# Side-chain replacements in an antibody Fv against FabG

The target was 3-oxoacyl-[acyl-carrier-protein] reductase FabG from Enterobacteriaceae.

Target sequence: MTQRIALVTGGSRGLGKNAALKLAAKGTDIILTYHSNRQAALEVVAEIEQKGVKAAALALNVADTSSFESFALEVETLLQQRWQRGTFDYLLNNAGIVSTSPLHRPAKRSLTS

Starting Fv, with heavy (HC) and light (LC) chains each numbered sequentially: VH: EVKLLESGPGLVQPSQTLSLTCTVSGFSLTKYAVSWVRQPPGKGLEWIAAILIRGSTLYNSALKSRLSINRDTSKSQVFLKMNSLQTEDTAIYFCTRITNNKKDSYWGPGTMVTVSS VL: DIQMTQSPPSLSASLGDKVTITCQASQDIQKFLAWYQQKPGKAPRQLIRYANKLSLGTPSRFSGSGSGRDFSFSISNVASEDIASYYCLQGFLLMTFGAGTKLEIK

A model of the two together, with the target as the first chain:
Amino acid sequence: MTQRIALVTGGSRGLGKNAALKLAAKGTDIILTYHSNRQAALEVVAEIEQKGVKAAALALNVADTSSFESFALEVETLLQQRWQRGTFDYLLNNAGIVSTSPLHRPAKRSLTS
Amino acid sequence: EVKLLESGPGLVQPSQTLSLTCTVSGFSLTKYAVSWVRQPPGKGLEWIAAILIRGSTLYNSALKSRLSINRDTSKSQVFLKMNSLQTEDTAIYFCTRITNNKKDSYWGPGTMVTVSS
Amino acid sequence: DIQMTQSPPSLSASLGDKVTITCQASQDIQKFLAWYQQKPGKAPRQLIRYANKLSLGTPSRFSGSGSGRDFSFSISNVASEDIASYYCLQGFLLMTFGAGTKLEIK
């Protein structure tokens, strides 16, 4: 049976945290992101893991679109390391995509799965 | 049974390009990442590159400008190129299936590469 | 990149001793750390994965602990077959080996 994995952006507090905890309660494994408060994110990871599912946290600044390629590689690496998988199943984009990308770039990339 | 086997030139001259091949069996390159790790004589292990199950590549930052990793999943082969060789690149080169998960890691026997005039 | 500071670089022990090796990461790597044993002339062998889980075939006298930035690896009841070099490996962001620890038996 294939384990379901959700990526929850902005999952260390507020609505993102609540959504991550609800998904975890239904047996979904969680990758969550945080901007600057690593300790809050790791506390959420610990809370999720106490529900009997796997979790991990990654830093993501949605305002820094130049980091999105690196972030995508970090997610792929984490999926390999923790789950031995290449993809996740659900994206909850609670934190949103940064709107400050240069307007004159040939193509604006959104963080999606 | 899972096996990995390195093959390469043995002796190369400075400034040349190293080409190494890792042939794997007992698993699919679409299910497990493969890494290259080197060890200079009498020194420690240095991870240099990996190729992930979807084909994304990772490189040691200090070596990235000289490295290329590719694969042919239908032939179960992983390839490493390293440009601009220097004597400091003399090492045993291992290909390996490294994991931090419940599966075991597997290593090839390694192939010695000597960079010398 | 993440730096791994491993200590000590070498140590000498008597049979039956307990020894401890440490690794410190330059940033939080959660539990994405493994420990490897390498005997002379051989490929490395993973002993510990995910900071504290025994890899297949690892004797229970080996153990790992830690999370975040600080990690320890211990051998209780050191035996002559434990003569080897030991390395930590982080796998959170890229991969980085520690510099290694050479264990000798008196």

All structures and binding outcomes here are computed predictions, and none has been checked by experiment.

## Round 1: LC F92L

LC F92L gave higher predicted affinity than the starting design. In CDR-L3, the phenylalanine had rested against target strand residue L58, whereas leucine only grazed the target's helix at T77, L78 and Q81. HC Y32 also lost its hydrogen bond to target Q84, so the contacts did not explain the gain. This variant became the reference, the design to be edited and compared against.

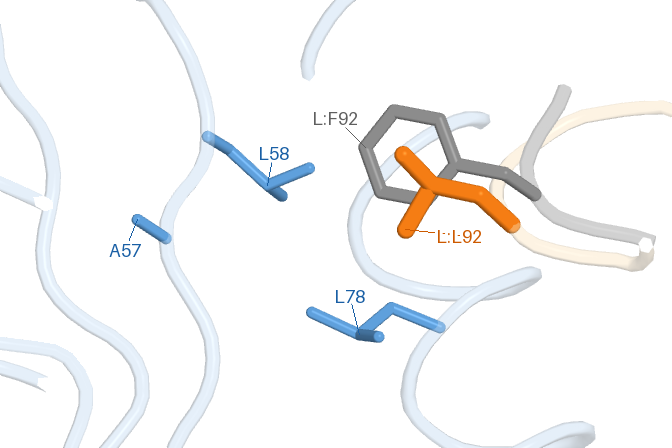
LC F92L beside target A57, L58 and L78, with the old side chain gray, the new one orange and target residues blue. Only one of the repeated predictions is pictured each time, with dashes for its possible hydrogen bonds; a bond that most other predictions lack is treated as absent in the text.

## Round 2: LC Y50F

Predicted affinity was essentially unchanged by LC Y50F, and the reference stayed. Removing the hydroxyl from this CDR-L2 residue cost the hydrogen bonds to target E49 and R82, but the ring still lay against R82. The packing apparently mattered more than those bonds.

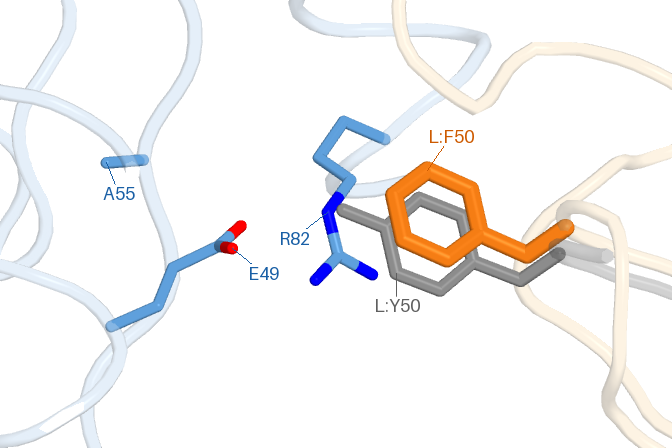
LC Y50F with target E49, A55 and R82.

## Round 3: HC L52I

HC L52I was computed to be strongly unfavorable and was dropped. This CDR-H2 leucine had sat against E76 and T77 of the target helix; isoleucine kept E76 but exchanged T77 for Q80. The side chains are equally hydrophobic, so the penalty probably came from shape, with isoleucine branching closer to the backbone.

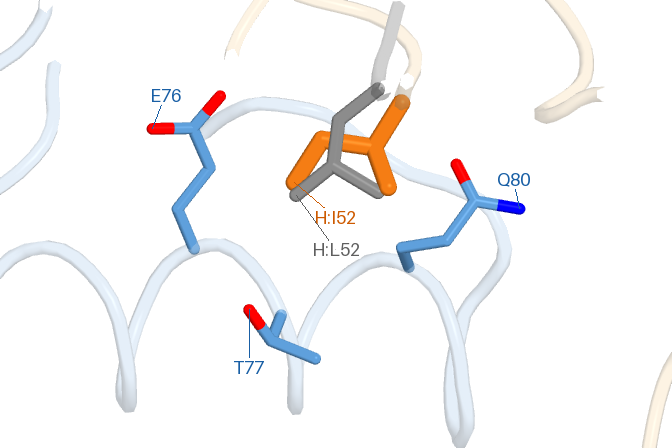
HC L52I with target E76, T77 and Q80.

## Round 4: LC F32Q

With LC F32Q, predicted affinity was much lower, and phenylalanine was retained. The CDR-L1 ring had spanned target A56, L78, Q81 and R82, bridging strand and helix. Glutamine reached only R82, and a flexible, polar side chain presumably could not fill this partly hydrophobic patch.

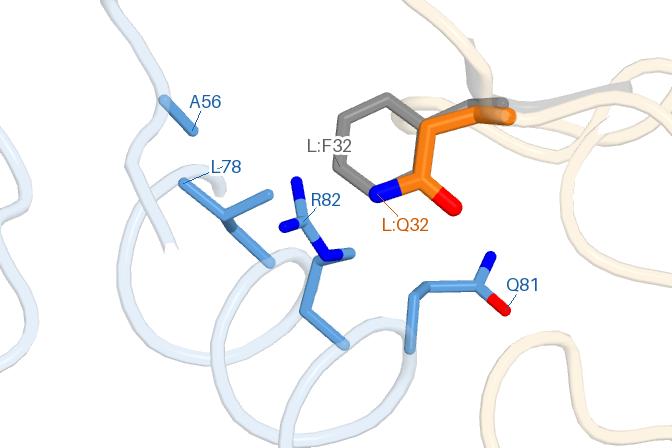
LC F32Q with target A56, L78, Q81 and R82.

## Round 5: LC M95F

The CDR-L3 replacement LC M95F was computed to be highly unfavorable and was rejected. Either side chain merely brushed target Q81, but the pose shifted, separating HC R54 from target E76 and LC D28 from target L42. The rigid ring may have disturbed how the Fv was seated.

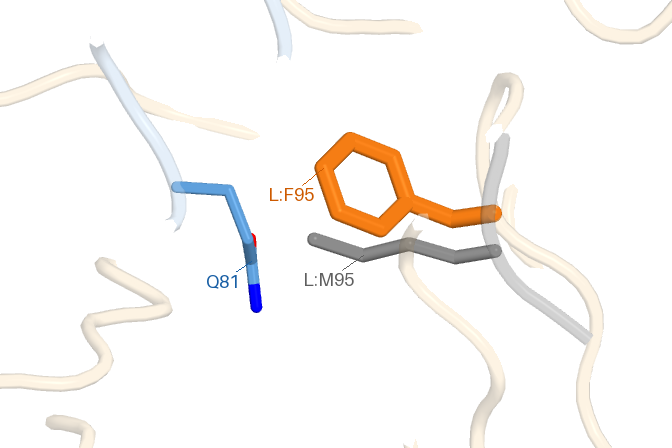
LC M95F near target Q81.

## Round 6: HC S56I

Predicted affinity was far lower after HC S56I, so serine stayed. Its hydroxyl, in CDR-H2, had hydrogen-bonded to target E76, and the variant could not be docked reliably. Isoleucine has no side-chain donor for a carboxylate and adds bulk, either of which could have been responsible.

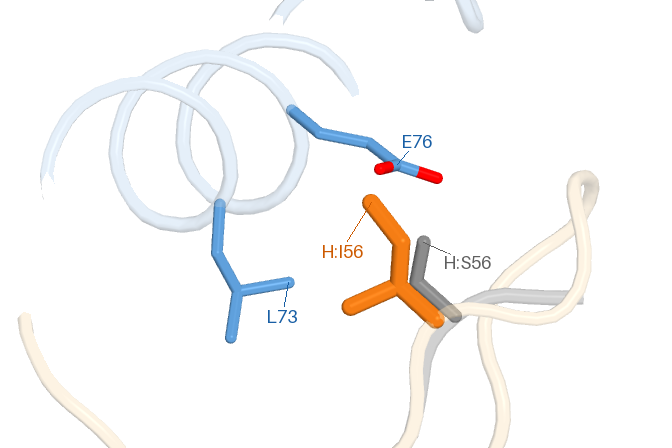
HC S56I laid onto the reference pose, with target L73 and E76.

## Round 7: LC G91V

LC G91V was computed to be about neutral and was not carried forward. This CDR-L3 glycine had made a backbone hydrogen bond to target Q81, which valine replaced with side-chain packing. Among other adjustments, HC N101 gained a bond to the target Q81 backbone while LC Y50 lost its bond to target R82. Gains and losses seemed to cancel.

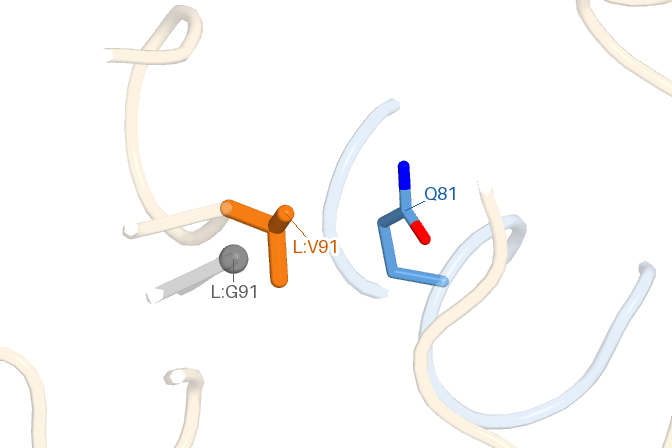
LC G91V beside target Q81.

## Round 8: HC K31L, HC R54S and LC Y50F

Together, HC K31L, HC R54S and LC Y50F gave much lower predicted affinity and were discarded. No dependable placement of the Fv emerged. In the reference, HC K31 in CDR-H1 had only skimmed target Q84, while HC R54 in CDR-H2 had leaned on target E76 and G86. LC Y50F had been neutral alone, casting suspicion on the HC replacements, but this round could not separate them.

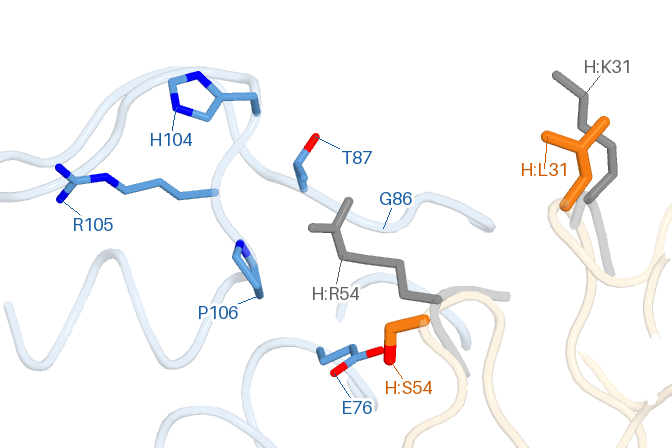
HC R54S and HC K31L laid onto the reference pose, with target E76, G86, T87 and H104 to P106.

## Round 9: HC R54N

HC R54N alone was computed to be very unfavorable, and arginine was kept. Again the model found no convincing bound arrangement. Asparagine is short and neutral, so it probably could neither span target E76 and G86 nor complement the glutamate's charge. The same could have applied to serine in round 8.

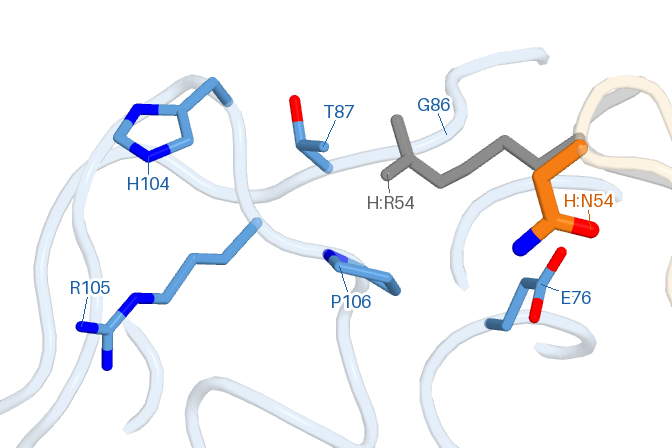
HC R54N laid onto the reference pose, with target E76, G86, T87 and H104 to P106.

## Round 10: HC L52Q, HC N101S and LC Y50Q

Predicted affinity was lower for the combination of HC L52Q, HC N101S and LC Y50Q, which was set aside. HC Q52 left target E76, hydrogen-bonded to T77 and touched Q80. In CDR-H3, HC S101 stayed against target R82 and added a main-chain bond with Q81. LC Q50 lost the tyrosine's hydrogen bonds and most of its contact with target R82, and LC G91 lost its bond to target Q81. The new polar contacts apparently did not compensate, though no single replacement could be blamed.

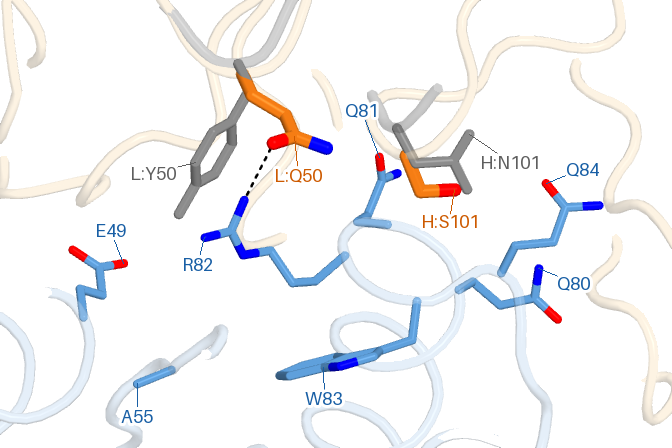
HC N101S and LC Y50Q with target E49, A55 and Q80 to Q84.

## Round 11: HC A33M, HC T99N and HC N101A

Predicted affinity was higher for the combination of HC A33M, HC T99N and HC N101A, which became the reference. HC M33 in CDR-H1 maintained alanine's contact with target Q80. In CDR-H3, HC N99 hydrogen-bonded to target Q84, which threonine had hardly reached. HC A101 formed a backbone-to-backbone bond with target Q81 and extended its packing from R82 to W83 and Q84. The HC N100 backbone also bonded to target Q81, although LC Y50 let go of target E49.

CDR-H3 seemed to have settled closer around the end of the helix, where exposed backbone groups typically need partners. The credit belonged to the replacements as a set.

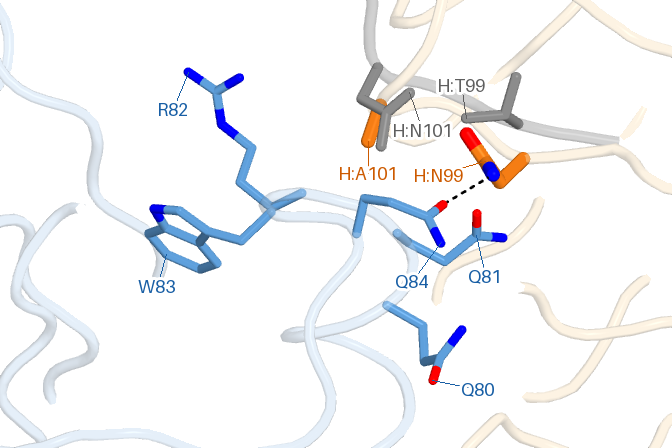
HC N101A and HC T99N with target Q80 to Q84.

## Round 12: LC F32Y

LC F32Y was computed to be unfavorable and was not kept. Tyrosine preserved the contacts with target L78 and R82 but lost Q81, and its hydroxyl found no hydrogen-bond partner on the target. Taken with the larger penalty for glutamine, this suggested a site suited to an aromatic ring without a polar tip.

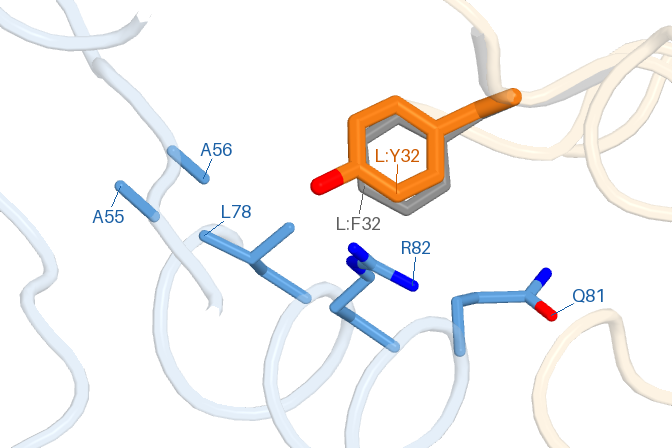
LC F32Y with target A55, A56, L78, Q81 and R82.

## Round 13: HC R54W

HC R54W led to lower predicted affinity, leaving the reference in place. Arginine had been touching target G86; tryptophan lay against E76, G86 and R105, with backbone-mediated hydrogen bonds to E76 and G86. However, HC L52 and HC I53 lost contacts with target Q80 and R85, and HC K102 approached the like-charged target K54. Bulk seemed to preserve docking better than the short side chains had, at the expense of neighboring contacts.

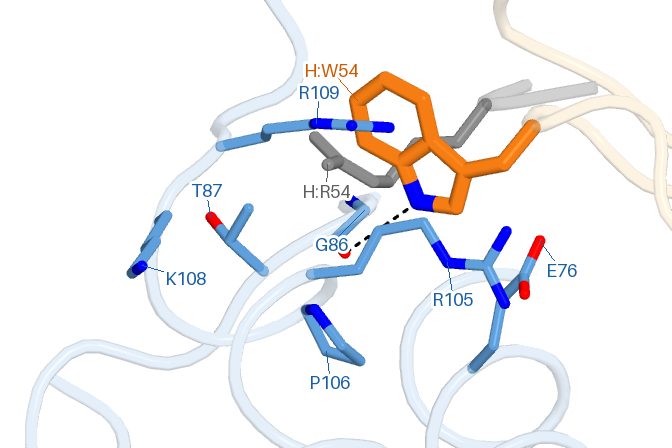
HC R54W with target E76, G86, T87, R105, P106, K108 and R109.

## Round 14: LC L92F

LC L92F, reversing the first replacement, gave higher predicted affinity and became the reference. Leucine had been in only marginal contact with target T77 and L78, while phenylalanine regained the hydrophobic contact with target L58. Since the opposite exchange had been favorable earlier, the preference may have depended on the HC changes from round 11.

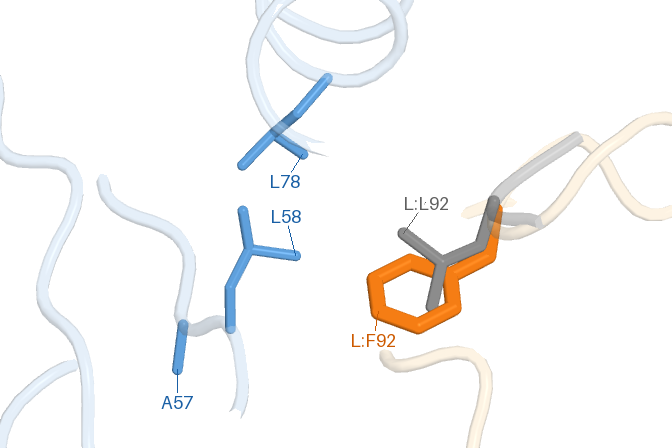
LC L92F with target A57, L58 and L78.

## Round 15: HC I53D

HC I53D made little difference to predicted affinity, and isoleucine stayed. This CDR-H2 residue had contacted target Q80 and R85, with a backbone bond to Q80. Aspartate hydrogen-bonded to target Q80 and the G86 backbone, but left R85 and brought its negative charge near E76. HC M33 and HC L52 also lost target Q80, and LC G91 its bond to target Q81, plausibly offsetting any gain.

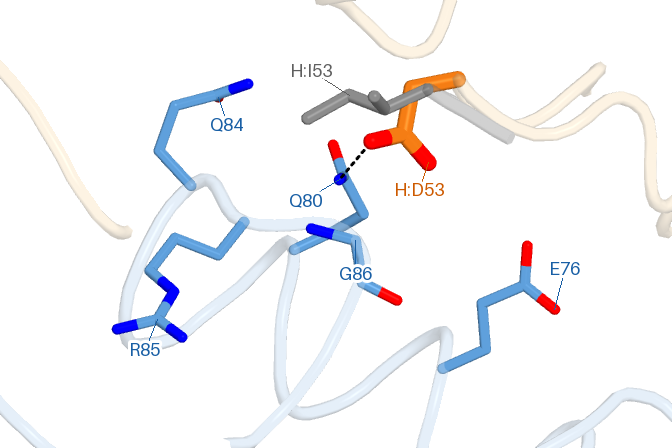
HC I53D with target E76, Q80, Q84, R85 and G86.

## Round 16: HC K102R, LC Y50D and LC L93M

The set of HC K102R, LC Y50D and LC L93M was computed to be strongly unfavorable and was rejected. Locally, each looked reasonable: HC R102 added a hydrogen bond to target Q84, LC D50 traded ring packing for a salt bridge with target R82, and LC M93 made fuller contact with target E74. But HC N99 switched from target Q84 to the Q80 and Q81 backbone, and HC N100 and HC A101 lost their bonds to target Q81. The rearranged CDR-H3 or the missing ring may have been costly; the causes could not be separated.

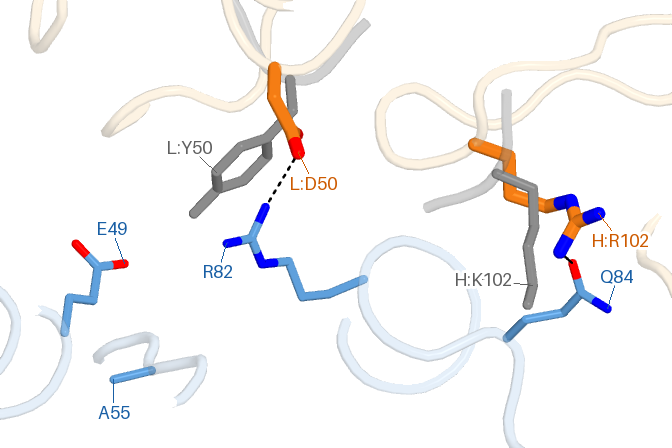
LC Y50D and HC K102R with target E49, A55, R82 and Q84.

## Round 17: LC Q30L

Predicted affinity was much lower with LC Q30L, so glutamine remained. In CDR-L1 it had rested against target L42 and hydrogen-bonded to the backbone of strand residue A57. Leucine cannot make that bond and scarcely reached either residue. HC A101 also lost its contacts with target Q81, W83 and Q84, suggesting that the glutamine helped position the whole Fv.

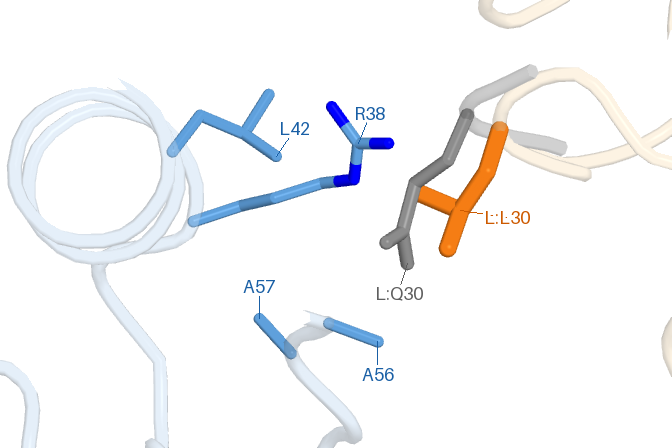
LC Q30L with target R38, L42, A56 and A57.

## The resulting design

The best design was the round 14 reference, with a confidently modelled interface and much higher predicted affinity than the start. It differed only by HC A33M, HC T99N and HC N101A, since LC position 92 had returned to phenylalanine.

Final sequences: VH: EVKLLESGPGLVQPSQTLSLTCTVSGFSLTKYMVSWVRQPPGKGLEWIAAILIRGSTLYNSALKSRLSINRDTSKSQVFLKMNSLQTEDTAIYFCTRINNAKKDSYWGPGTMVTVSS VL: DIQMTQSPPSLSASLGDKVTITCQASQDIQKFLAWYQQKPGKAPRQLIRYANKLSLGTPSRFSGSGSGRDFSFSISNVASEDIASYYCLQGFLLMTFGAGTKLEIK

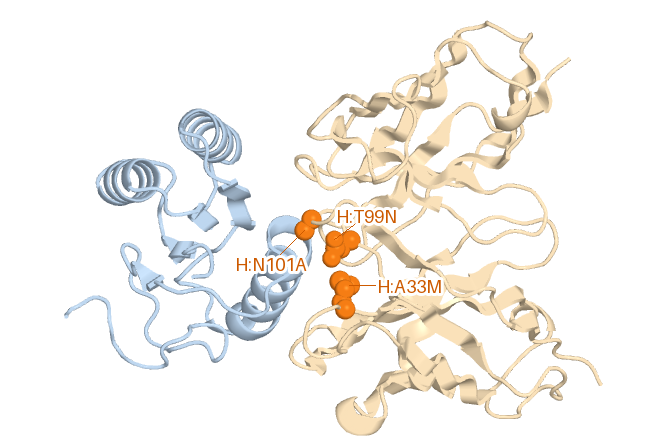
The whole final complex, with the target pale blue, the binder pale orange and side chains that differ from the start as orange spheres.

## What this target wants from a binder

The modelled interface centered on the target's L73 to W83 helix, the following loop and the neighboring strand. Around target Q80 to Q84, the predictions favor HC M33, HC N99 and HC A101 together, with the CDR-H3 backbone bonding to Q81. Near target E76, they favor leucine at HC 52, a long, basic arginine at HC 54 and a small hydrogen-bond donor at HC 56.

On the other side, they favor an amide at LC 30 for the target A57 backbone and phenylalanine at LC 32 between strand and helix. Phenylalanine at LC 92, against target L58, was preferred in the final background. Either aromatic ring tried at LC 50 served against target R82, while LC 91 and HC 53 each tolerated a replacement without benefit.

The predictions argue against short side chains or tryptophan at HC 54, isoleucine at HC 52 or HC 56, leucine at LC 30, polar groups at LC 32 and phenylalanine at LC 95. They also discourage pursuing a new hydrogen bond or salt bridge at the cost of existing packing or the backbone bonds at the helix end.